Antibody designs against a (2Fe-2S) ferredoxin domain-containing protein

The target is a (2Fe-2S) ferredoxin domain-containing protein from Actinomycetes.

Target sequence: MSGPEVVVLLCRGCYCGTRDKHPQVDHDQQEQVLEAAADAHPGLELRVVDCLDECDRSNVAVLRRPSAPPRERDTWLGGFLTERATAALVMWAEAGGDGPLPDALAGLRFRHLPPRRRARG

Starting antibody Fv, numbered sequentially along each chain: VH: EVQLQQSGTVLARPGTSVKMSCKASGYTSPYYFTHWVKQRPGQGLEWIGSIFHSQSDINYKQKFKGKAKLTAVTSASTAYMEVNSLTNEDSAVYYCTRGRYFGTAEYWGQGTLVTVSA VL: DIQMTQTTSSLSASLGDRVTIGCRASQDISKFLNWYQQKPDGAVRLLIYYASKLHSGVPSRFSGSGSGTHFSLTISNLEQEDIGTYFCHQVFSLPFTFGSGTKLEIK

Modelled complex:
Amino acid sequence: MSGPEVVVLLCRGCYCGTRDKHPQVDHDQQEQVLEAAADAHPGLELRVVDCLDECDRSNVAVLRRPSAPPRERDTWLGGFLTERATAALVMWAEAGGDGPLPDALAGLRFRHLPPRRRARG
Amino acid sequence: EVQLQQSGTVLARPGTSVKMSCKASGYTSPYYFTHWVKQRPGQGLEWIGSIFHSQSDINYKQKFKGKAKLTAVTSASTAYMEVNSLTNEDSAVYYCTRGRYFGTAEYWGQGTLVTVSA
Amino acid sequence: DIQMTQTTSSLSASLGDRVTIGCRASQDISKFLNWYQQKPDGAVRLLIYYASKLHSGVPSRFSGSGSGTHFSLTISNLEQEDIGTYFCHQVFSLPFTFGSGTKLEIK
């Protein structure tokens, strides 16, 4: 049994999803929309995570395709704040998530540079 | 079964306004957009704009900004469109549509015919 | 604005035929393309979304294909109830736009 086709990692740690930074956004509704979509679609999984270390770009989401090659697996979105962006993501994910992002999401994409790790060997 | 019931035929004079409604029944999603689409006689379909049910996200095609005004009342499952300063160019059937996806019209109303004549 | 072109404005076919209706986008829209059917009485319904996904309650004789700029809707085993006008619709970029429609009649 293979896992989901698309996993949405939704940041709700640090400053993501807080009224302090985006008081005009209904963060709970955004999460509820994604949760409802995941409940309705077996190929889509929602994971609410604490912090993705990109708080300056809040709200942050990562679109993960687990079956993709490791370098193509994750697409990082910042400023993920509007109902149209949420609805566009749901459509893309329910369709399998294997094509280009719709215009409403493509402008939110950014390059994530993971922190360097020190090995002790 | 999902039904979108639109308000009835309008006969209007040039320079006046019309406000039409679109009420849903049987639609169970807690999140959705309503889109409005214009069709002049013998013509194709033209997207006017969209509104999220809470009114937190509203989009217009540029030519309809200031011409059409979209509103909605979530508790009544009803969306409205007002078209102002009517001319003969506004004579058309106006459809409302509803869908969870941005842009996709999963369900359509029966249309409201607006006829503008002097 | 993205222009959607349906070169064939009308088409006649016989019951049981396989019919293909084409749609071309003026730029790459990936798979963000829907198909709608408008019946002669004006009623409209969604058939296909995301280029190839069948909407709930739509008969499986309808299918969609394509990506990028070229798309098609295929109706296999044509039935009398399939009379109407078929529109493609891009949902890649605002403003959303429709093709001009292809009217299907049964001989």
């Amino acid at each position: 049994m293979s896992g989901p086709e698309v996993v949405v990692l939704l940041c709700r740690g640090c400053y993501c999803g807080t009224r302090d930074k985006h008081p005009q956004v209904d963060h709970d509704q955004q999460e509820q929309v994604l949760e409802a979509a995941a409940d309705a679609h077996p190929g889509l999984e929602l994971r609410v995570v604490d912090c993705l270390d990109e708080c300056d770009r809040s709200n942050v989401a990562v679109l993960r395709r687990p079956s993709a090659p490791p370098r193509e697996r994750d697409t990082w979105l910042g400023g993920f704040l509007t109902e149209r962006a949420t609805a566009a993501l749901v459509m893309w994910a329910e369709a399998g998530g294997d094509g280009p992002l719709p215009d409403a999401l493509a402008g939110l994409r950014f390059r994530h540079l993971p922190p360097r790790r020190r090995a002790r060997g | 079964e999902v039904q979108l019931q639109q308000s009835g035929t309008v006969l209007a004079r040039p320079g006046t306004s019309v406000k039409m409604s679109c009420k849903a029944s049987g639609y169970t999603s807690p999140y959705y957009f309503t889109h409005w689409v214009k069709q002049r006689p013998g013509q194709g379909l033209e997207w006017i704009g969209s509104i999220f049910h809470s009114q937190s996200d509203i989009n217009y095609k540029q030519k309809f900004k200031g011409k059409a005004k979209l509103t909605a009342v979530t508790s009544a499952s009803t969306a409205y469109m007002e078209v102002n300063s009517l001319t003969n160019e506004d004579s058309a059937v106006y459809y409302c549509t509803r869908g969870r996806y941005f842009g996709t019209a999963e369900y359509w109303g029966q249309g409201t015919l607006v006829t503008v004549s002097a | 604005d993205i222009q959607m072109t349906q070169t064939t404005s009308s088409l006649s076919a016989s019951l049981g035929d396989r019919v293909t209706i084409g749609c071309r986008a003026s730029q790459d829209i990936s798979k963000f393309l829907n198909w709608y059917q408008q019946k002669p009485d004006g009623a409209v319904r969604l058939l296909i979304y995301y280029a190839s996904k069948l909407h709930s309650g739509v008969p499986s004789r309808f299918s969609g294909s394509g990506s990028g700029t070229h798309f098609s809707l295929t109706i296999s085993n044509l039935e009398q109830e399939d009379i109407g006008t078929y529109f493609c619709h891009q949902v890649f970029s605002l403003p959303f736009t429709f093709g001009s429609g292809t009217k299907l009649e049964i001989k």

All structures and binding outcomes here are computed predictions, and none comes from an experiment.

1. Q: Heavy-chain Tyr31 rests on target Val33, Phe33 lies against target Glu83, Arg84 and Ala87, and Arg100 grazes target Ala87 and Glu94. Is changing heavy-chain tyrosine 31 to histidine, phenylalanine 33 to tyrosine and arginine 100 to leucine likely to make the binder stickier? A: No, it is predicted to be far less sticky. No reliable bound arrangement emerges, so no replacement can be singled out. The starting design remains the template.

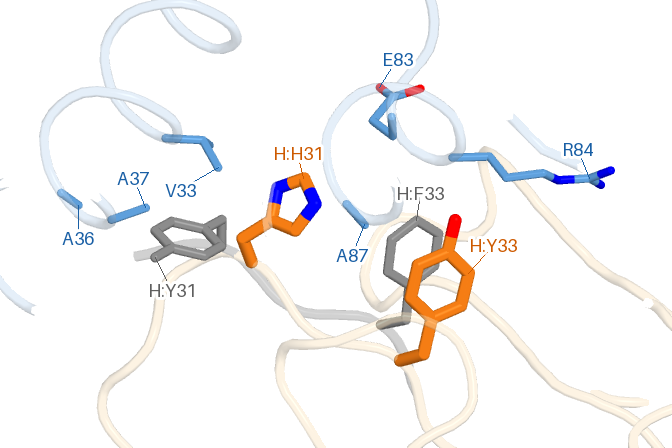
Heavy-chain tyrosine 31 to histidine and phenylalanine 33 to tyrosine near target Val33, Glu83, Arg84 and Ala87, with old side chains gray, new ones orange and target residues blue. Throughout, dashed lines are the polar contacts of just the one model drawn; only those that persist from model to model count as bonds in the text.

2. Q: What is your best estimate for heavy-chain tyrosine 31 to lysine alone, at the contact with target Val33? A: It greatly weakens binding, by this estimate, and the complex cannot be placed with confidence. A flexible, charged side chain probably covers the nonpolar valine less well than a ring.

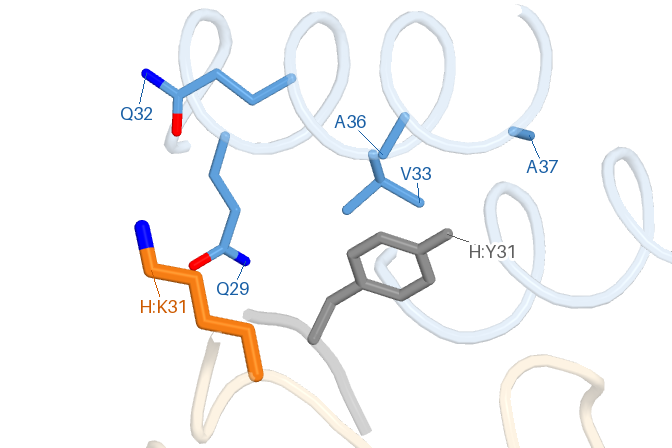
Heavy-chain tyrosine 31 to lysine near target Gln29, Gln32 and Val33.

3. Q: Heavy-chain Tyr31 touches target Val33, and light-chain Ser93 hydrogen-bonds to target Asp103. Do heavy-chain tyrosine 31 to proline and light-chain serine 93 to glutamate give tighter, looser or the same binding? A: Much looser, in the prediction, with no dependable pose. Proline removes the ring and constrains the loop, while glutamate may repel Asp103; either could be responsible.

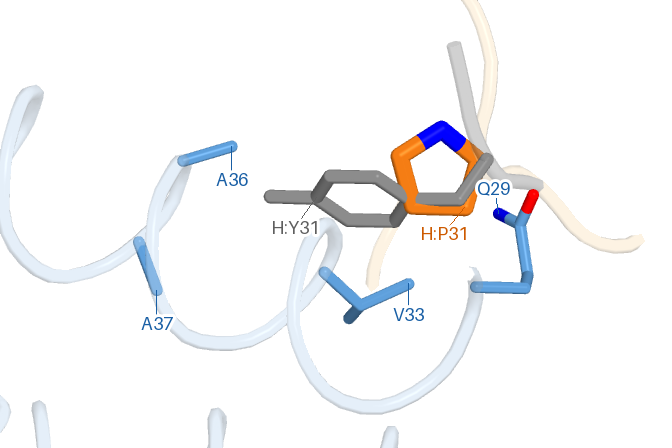
Heavy-chain tyrosine 31 to proline near target Gln29 and Val33.

4. Q: Heavy-chain Arg100 brushes target Ala87 and Glu94, while light-chain Ser93 bonds to target Asp103. Do heavy-chain arginine 100 to glutamate and light-chain serine 93 to lysine affect binding? A: They seem to: predicted binding weakens sharply, and the docking becomes uncertain. Reversing the charge near Glu94 may hurt, as may losing the compact serine.

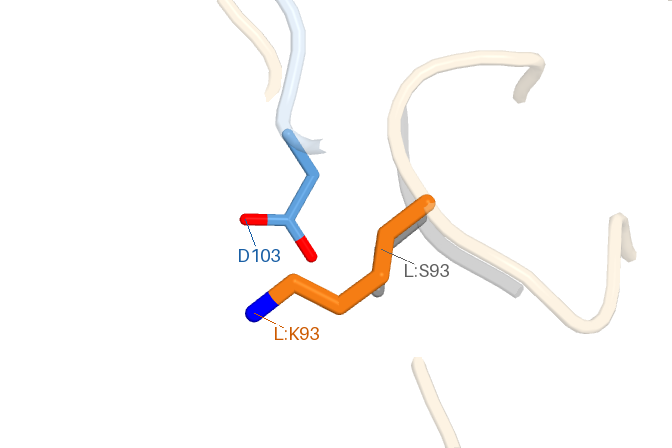
Light-chain serine 93 to lysine beside target Asp103, with the variant laid onto the earlier design's pose.

5. Q: Heavy-chain Phe52 contacts target Gln29 and Glu83, light-chain Val91 skims target Met91, and light-chain Leu94 has no lasting contact. How would you classify binding after heavy-chain phenylalanine 52 to tyrosine, light-chain valine 91 to glycine and light-chain leucine 94 to glutamate? A: Increased, as modelled, and this design becomes the template. Tyr52 keeps the ring contacts and hydrogen-bonds to Gln29, Gly91 stays marginal, and light-chain Glu94 forms a salt bridge with target Arg84, which loses its bond to heavy-chain Asn59. The new polar pairings plausibly help, though neither is tested alone.

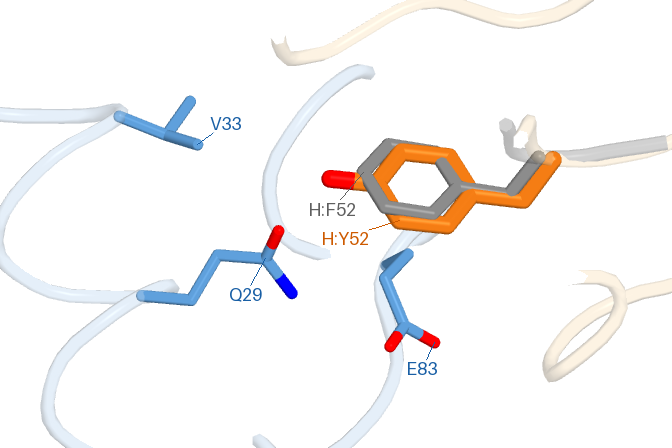
Heavy-chain phenylalanine 52 to tyrosine near target Gln29, Val33 and Glu83.

6. Q: Heavy-chain Phe102 sits against target Arg84 and Ala87, and light-chain Asp28 against target Pro100. Is the pair heavy-chain phenylalanine 102 to aspartate and light-chain aspartate 28 to leucine neutral for binding? A: No, it is predicted to be very detrimental, leaving no trustworthy complex. Losing the ring may cost more than an acid near Arg84 could repay, but the leucine could also contribute.

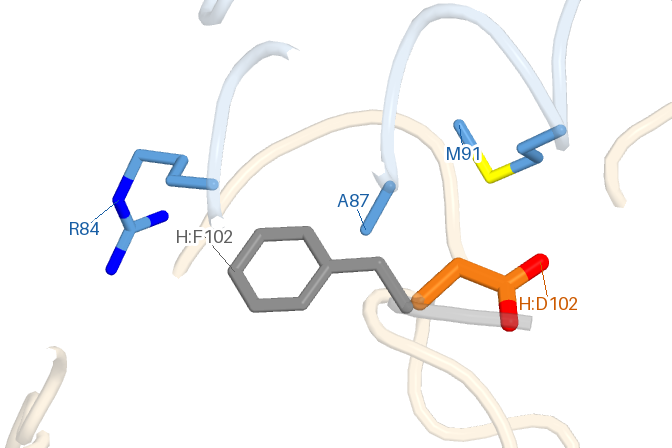
Heavy-chain phenylalanine 102 to aspartate near target Arg84, Ala87 and Met91.

7. Q: Light-chain Phe92 covers target Pro100, Leu101 and Pro102 and bonds backbone to backbone with target Asp103. Is light-chain phenylalanine 92 to isoleucine likely to make the binder stickier? A: No, likely less sticky by prediction, so the template stays. Ile92 keeps the backbone bond but packs only against Pro102, while light-chain Ser30 takes up contact with Pro100. In this setting the smaller side chain seems to cover the loop less fully.

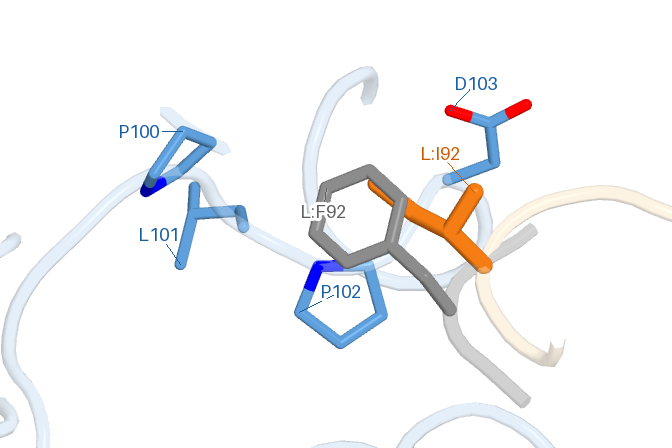
Light-chain phenylalanine 92 to isoleucine beside target Pro100, Leu101, Pro102 and Asp103.

8. Q: Heavy-chain His53 only grazes target Gln29, as light-chain Ser30 does target Asp98 and Pro100. What is your estimate for heavy-chain histidine 53 to asparagine with light-chain serine 30 to glycine? A: The pair strengthens binding, by this estimate, and both replacements enter the template. Asn53 makes no steady contact and Gly30 just brushes Pro100, so the contacts do not explain the gain.

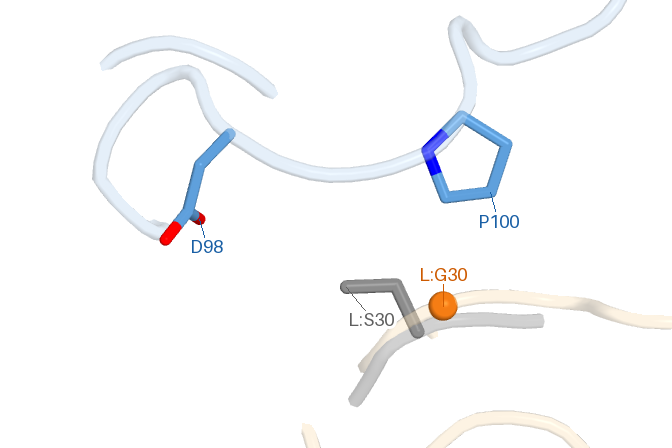
Light-chain serine 30 to glycine near target Asp98 and Pro100.

9. Q: Heavy-chain Tyr31 now meets target Gln29, Gln32 and Val33, hydrogen-bonding to Gln32, while Phe33 lies on target Glu83, Arg84 and Ala87. What is the verdict on heavy-chain tyrosine 31 to leucine and phenylalanine 33 to tyrosine? A: Predicted binding is far looser. Leu31 loses Gln32, Tyr33 hardly reaches its partners, and heavy-chain Tyr52 and Asp57 lose their hydrogen bonds to Gln29 and the Arg84 backbone. Leucine cannot make tyrosine's bond, and the added hydroxyl at 33 may fit poorly.

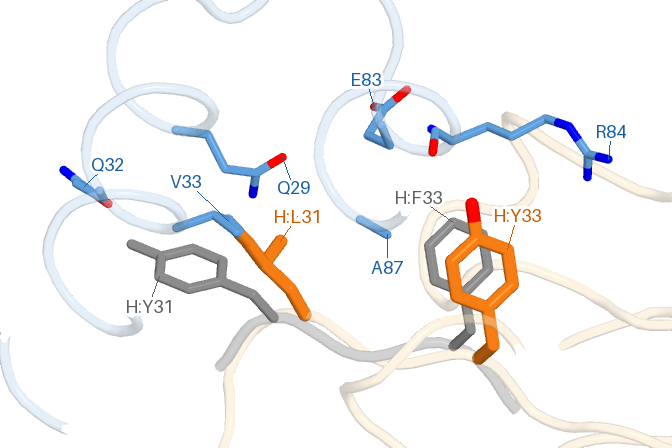
Heavy-chain tyrosine 31 to leucine and phenylalanine 33 to tyrosine near target Gln29, Gln32, Val33, Glu83, Arg84 and Ala87.

10. Q: Light-chain Ser93 sits against target Asp103. Does light-chain serine 93 to arginine affect binding? A: It seems to: modelled binding weakens. Arg93 touches Asp103 but forms no salt bridge despite the opposite charges. The spot may suit a short side chain better than a long, charged one.

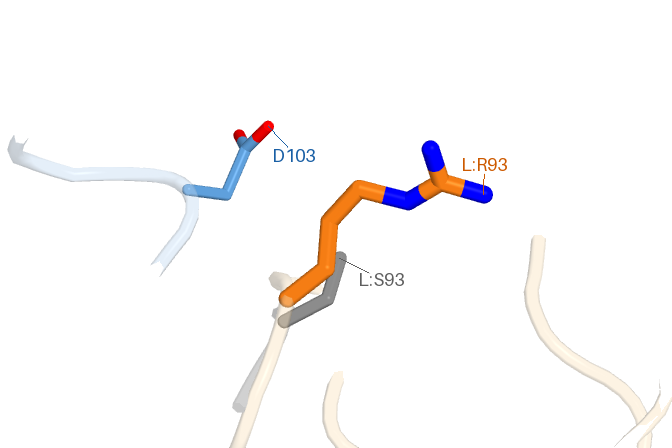
Light-chain serine 93 to arginine beside target Asp103.

11. Q: Heavy-chain Tyr52 hydrogen-bonds to target Gln29 and leans on it and target Glu83. How would you classify binding after heavy-chain tyrosine 52 to lysine? A: Greatly decreased in the prediction, with no convincing pose. A positive charge near Glu83 apparently cannot stand in for the ring and its hydroxyl.

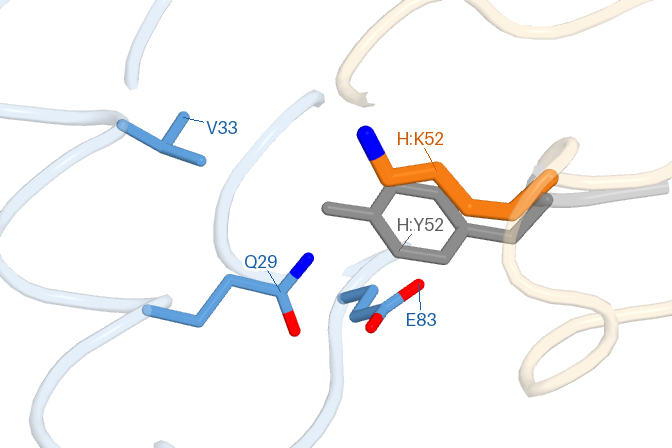
Heavy-chain tyrosine 52 to lysine near target Gln29, Val33 and Glu83.

12. Q: Heavy-chain Ser56 hydrogen-bonds to target Glu83, heavy-chain Asn59 skims target Arg84, and light-chain Gly91 skims target Met91. Are heavy-chain serine 56 to phenylalanine, heavy-chain asparagine 59 to arginine and light-chain glycine 91 to glutamine together neutral? A: Yes, roughly neutral as computed, and the template is unchanged. Phe56 loses contact, Arg59 presses against the like-charged Arg84, and Gln91 packs against Met91. Heavy-chain Ser54 now bonds to Glu83 and Phe102 gains packing, while Tyr31 and Tyr52 lose their hydrogen bonds. Gains and losses may cancel.

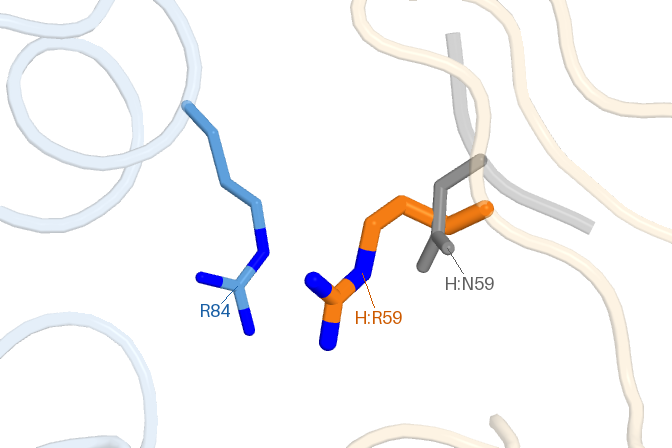
Heavy-chain asparagine 59 to arginine beside target Arg84.

13. Q: Light-chain Gly91 scarcely meets target Met91. Is light-chain glycine 91 to tyrosine likely to make the binder stickier? A: No, it is expected to be less sticky. Tyr91 reaches Met91, but light-chain Tyr50 loses its contacts with target Met91 and Glu94 and bonds to the target Ala95 backbone instead. The large ring seems to displace a useful neighbor.

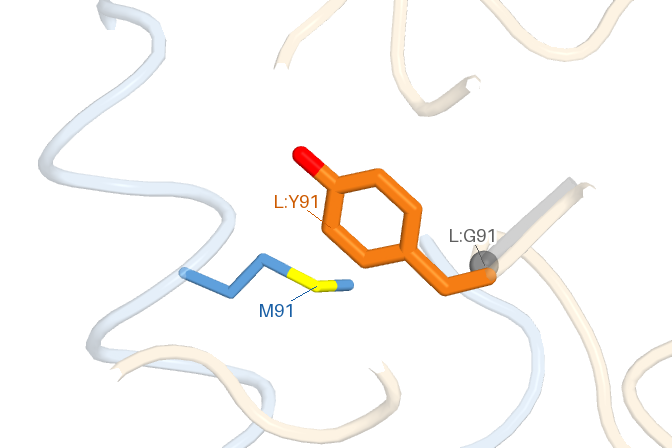
Light-chain glycine 91 to tyrosine beside target Met91.

14. Q: Heavy-chain Phe33 contacts target Glu83, Arg84 and Ala87, heavy-chain Tyr101 hydrogen-bonds to target Glu94, and light-chain Phe92 lies along target Pro100 to Asp103. What is your estimate for heavy-chain phenylalanine 33 to valine, heavy-chain tyrosine 101 to aspartate and light-chain phenylalanine 92 to aspartate? A: They weaken predicted binding severely, and no credible complex forms. The rings are gone and acids are introduced near Glu94 and Asp103, all plausible causes that cannot be separated.

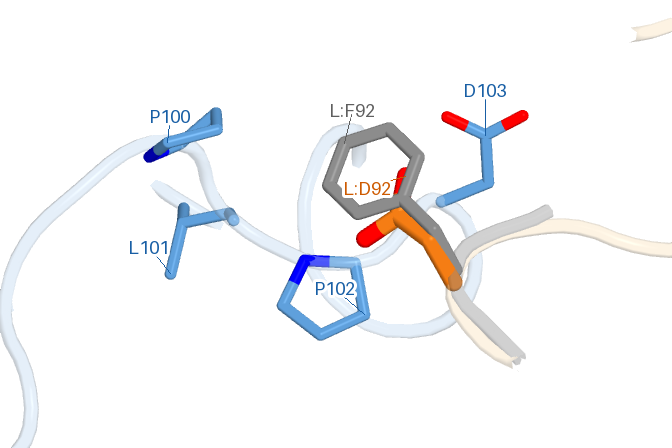
Light-chain phenylalanine 92 to aspartate near target Pro100, Leu101, Pro102 and Asp103, with the variant laid onto the earlier design's pose.

15. Q: Heavy-chain Tyr52 spans target Gln29 and Glu83, while light-chain Gly30 brushes target Pro100. Do heavy-chain tyrosine 52 to serine and light-chain glycine 30 to tyrosine give tighter, looser or the same binding? A: Far looser, as modelled. Ser52 hydrogen-bonds to Glu83 and Tyr30 rests on Pro100, but the binder shifts, and both Ser52 and heavy-chain Tyr31 miss Gln29, with Tyr31 also leaving target Gln32. The new contacts apparently cannot offset the loosened hold on that helix.

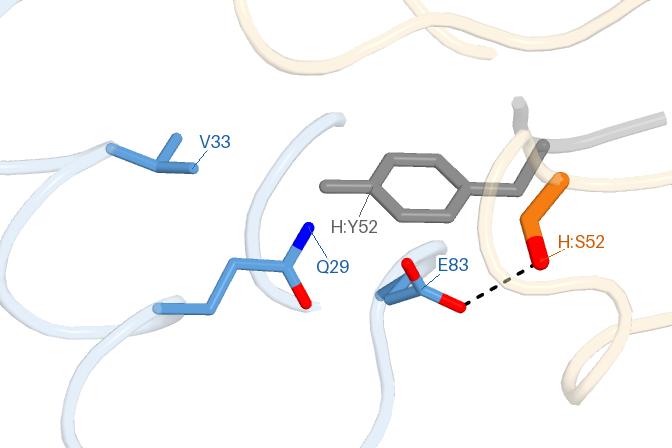
Heavy-chain tyrosine 52 to serine near target Gln29, Val33 and Glu83.

16. Q: Light-chain Phe92 still covers target Pro100, Leu101 and Pro102. Does light-chain phenylalanine 92 to isoleucine affect binding in the current template? A: It seems to: predicted binding improves, and this becomes the template. Ile92 keeps that packing and the backbone bond to target Asp103, although light-chain Phe32 leaves Pro102 and Tyr50 loses a bond to the target Met91 backbone. Unlike design 7, this one carries heavy-chain Asn53 and light-chain Gly30. The glycine may let isoleucine settle along the loop, though the contacts do not explain why it surpasses phenylalanine.

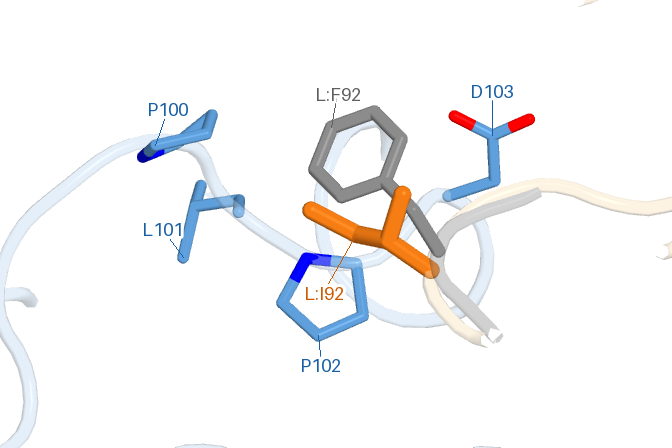
Light-chain phenylalanine 92 to isoleucine beside target Pro100, Leu101, Pro102 and Asp103.

17. Q: Heavy-chain Tyr52 contacts target Gln29 and Glu83, and Tyr101 hydrogen-bonds to target His41 and Glu94. How would you classify binding after heavy-chain tyrosine 52 to arginine and tyrosine 101 to phenylalanine? A: Sharply decreased, by prediction, with no reliable placement. Arginine may fit as poorly as lysine did, and phenylalanine lacks the hydroxyl for His41 and Glu94; either could matter.

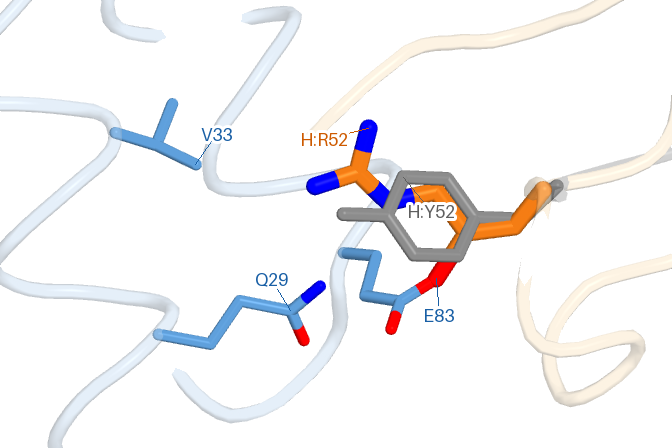
Heavy-chain tyrosine 52 to arginine near target Gln29, Val33 and Glu83.

Design 16 is the best overall, with a confidently modelled interface and far better predicted binding than the start. It carries heavy-chain Tyr52 and Asn53 and light-chain Gly30, Gly91, Ile92 and Glu94.

Final sequence: VH: EVQLQQSGTVLARPGTSVKMSCKASGYTSPYYFTHWVKQRPGQGLEWIGSIYNSQSDINYKQKFKGKAKLTAVTSASTAYMEVNSLTNEDSAVYYCTRGRYFGTAEYWGQGTLVTVSA VL: DIQMTQTTSSLSASLGDRVTIGCRASQDIGKFLNWYQQKPDGAVRLLIYYASKLHSGVPSRFSGSGSGTHFSLTISNLEQEDIGTYFCHQGISEPFTFGSGTKLEIK

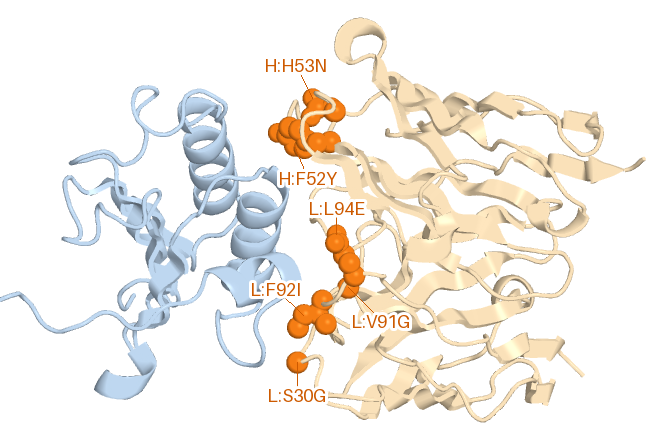
The whole final complex, with the target pale blue, the binder pale orange and side chains that differ from the start as orange spheres.

The predictions favor aromatic side chains against the target's helices. Heavy-chain Tyr31 and Tyr52 pack and hydrogen-bond around target Gln29, Gln32 and Val33, heavy-chain Phe33 and Phe102 cover target Arg84 and Ala87, and heavy-chain Tyr101 and light-chain Tyr50 offer hydroxyls to target Glu94. Light-chain Phe32 lies on target Met91 and Trp92. Of these, only positions 31 and 52 are tested singly.

They also favor an acid at light-chain 94 facing target Arg84, a nonpolar residue at light-chain 92 along target Pro100 to Pro102, and a small serine at light-chain 93 beside target Asp103. Isoleucine at 92 is favored only with light-chain Gly30 and heavy-chain Asn53 present. The predictions argue against trading the interface rings for charged residues, placing a large ring at light-chain 91, and assuming that a long basic side chain will help just because a target acid is nearby.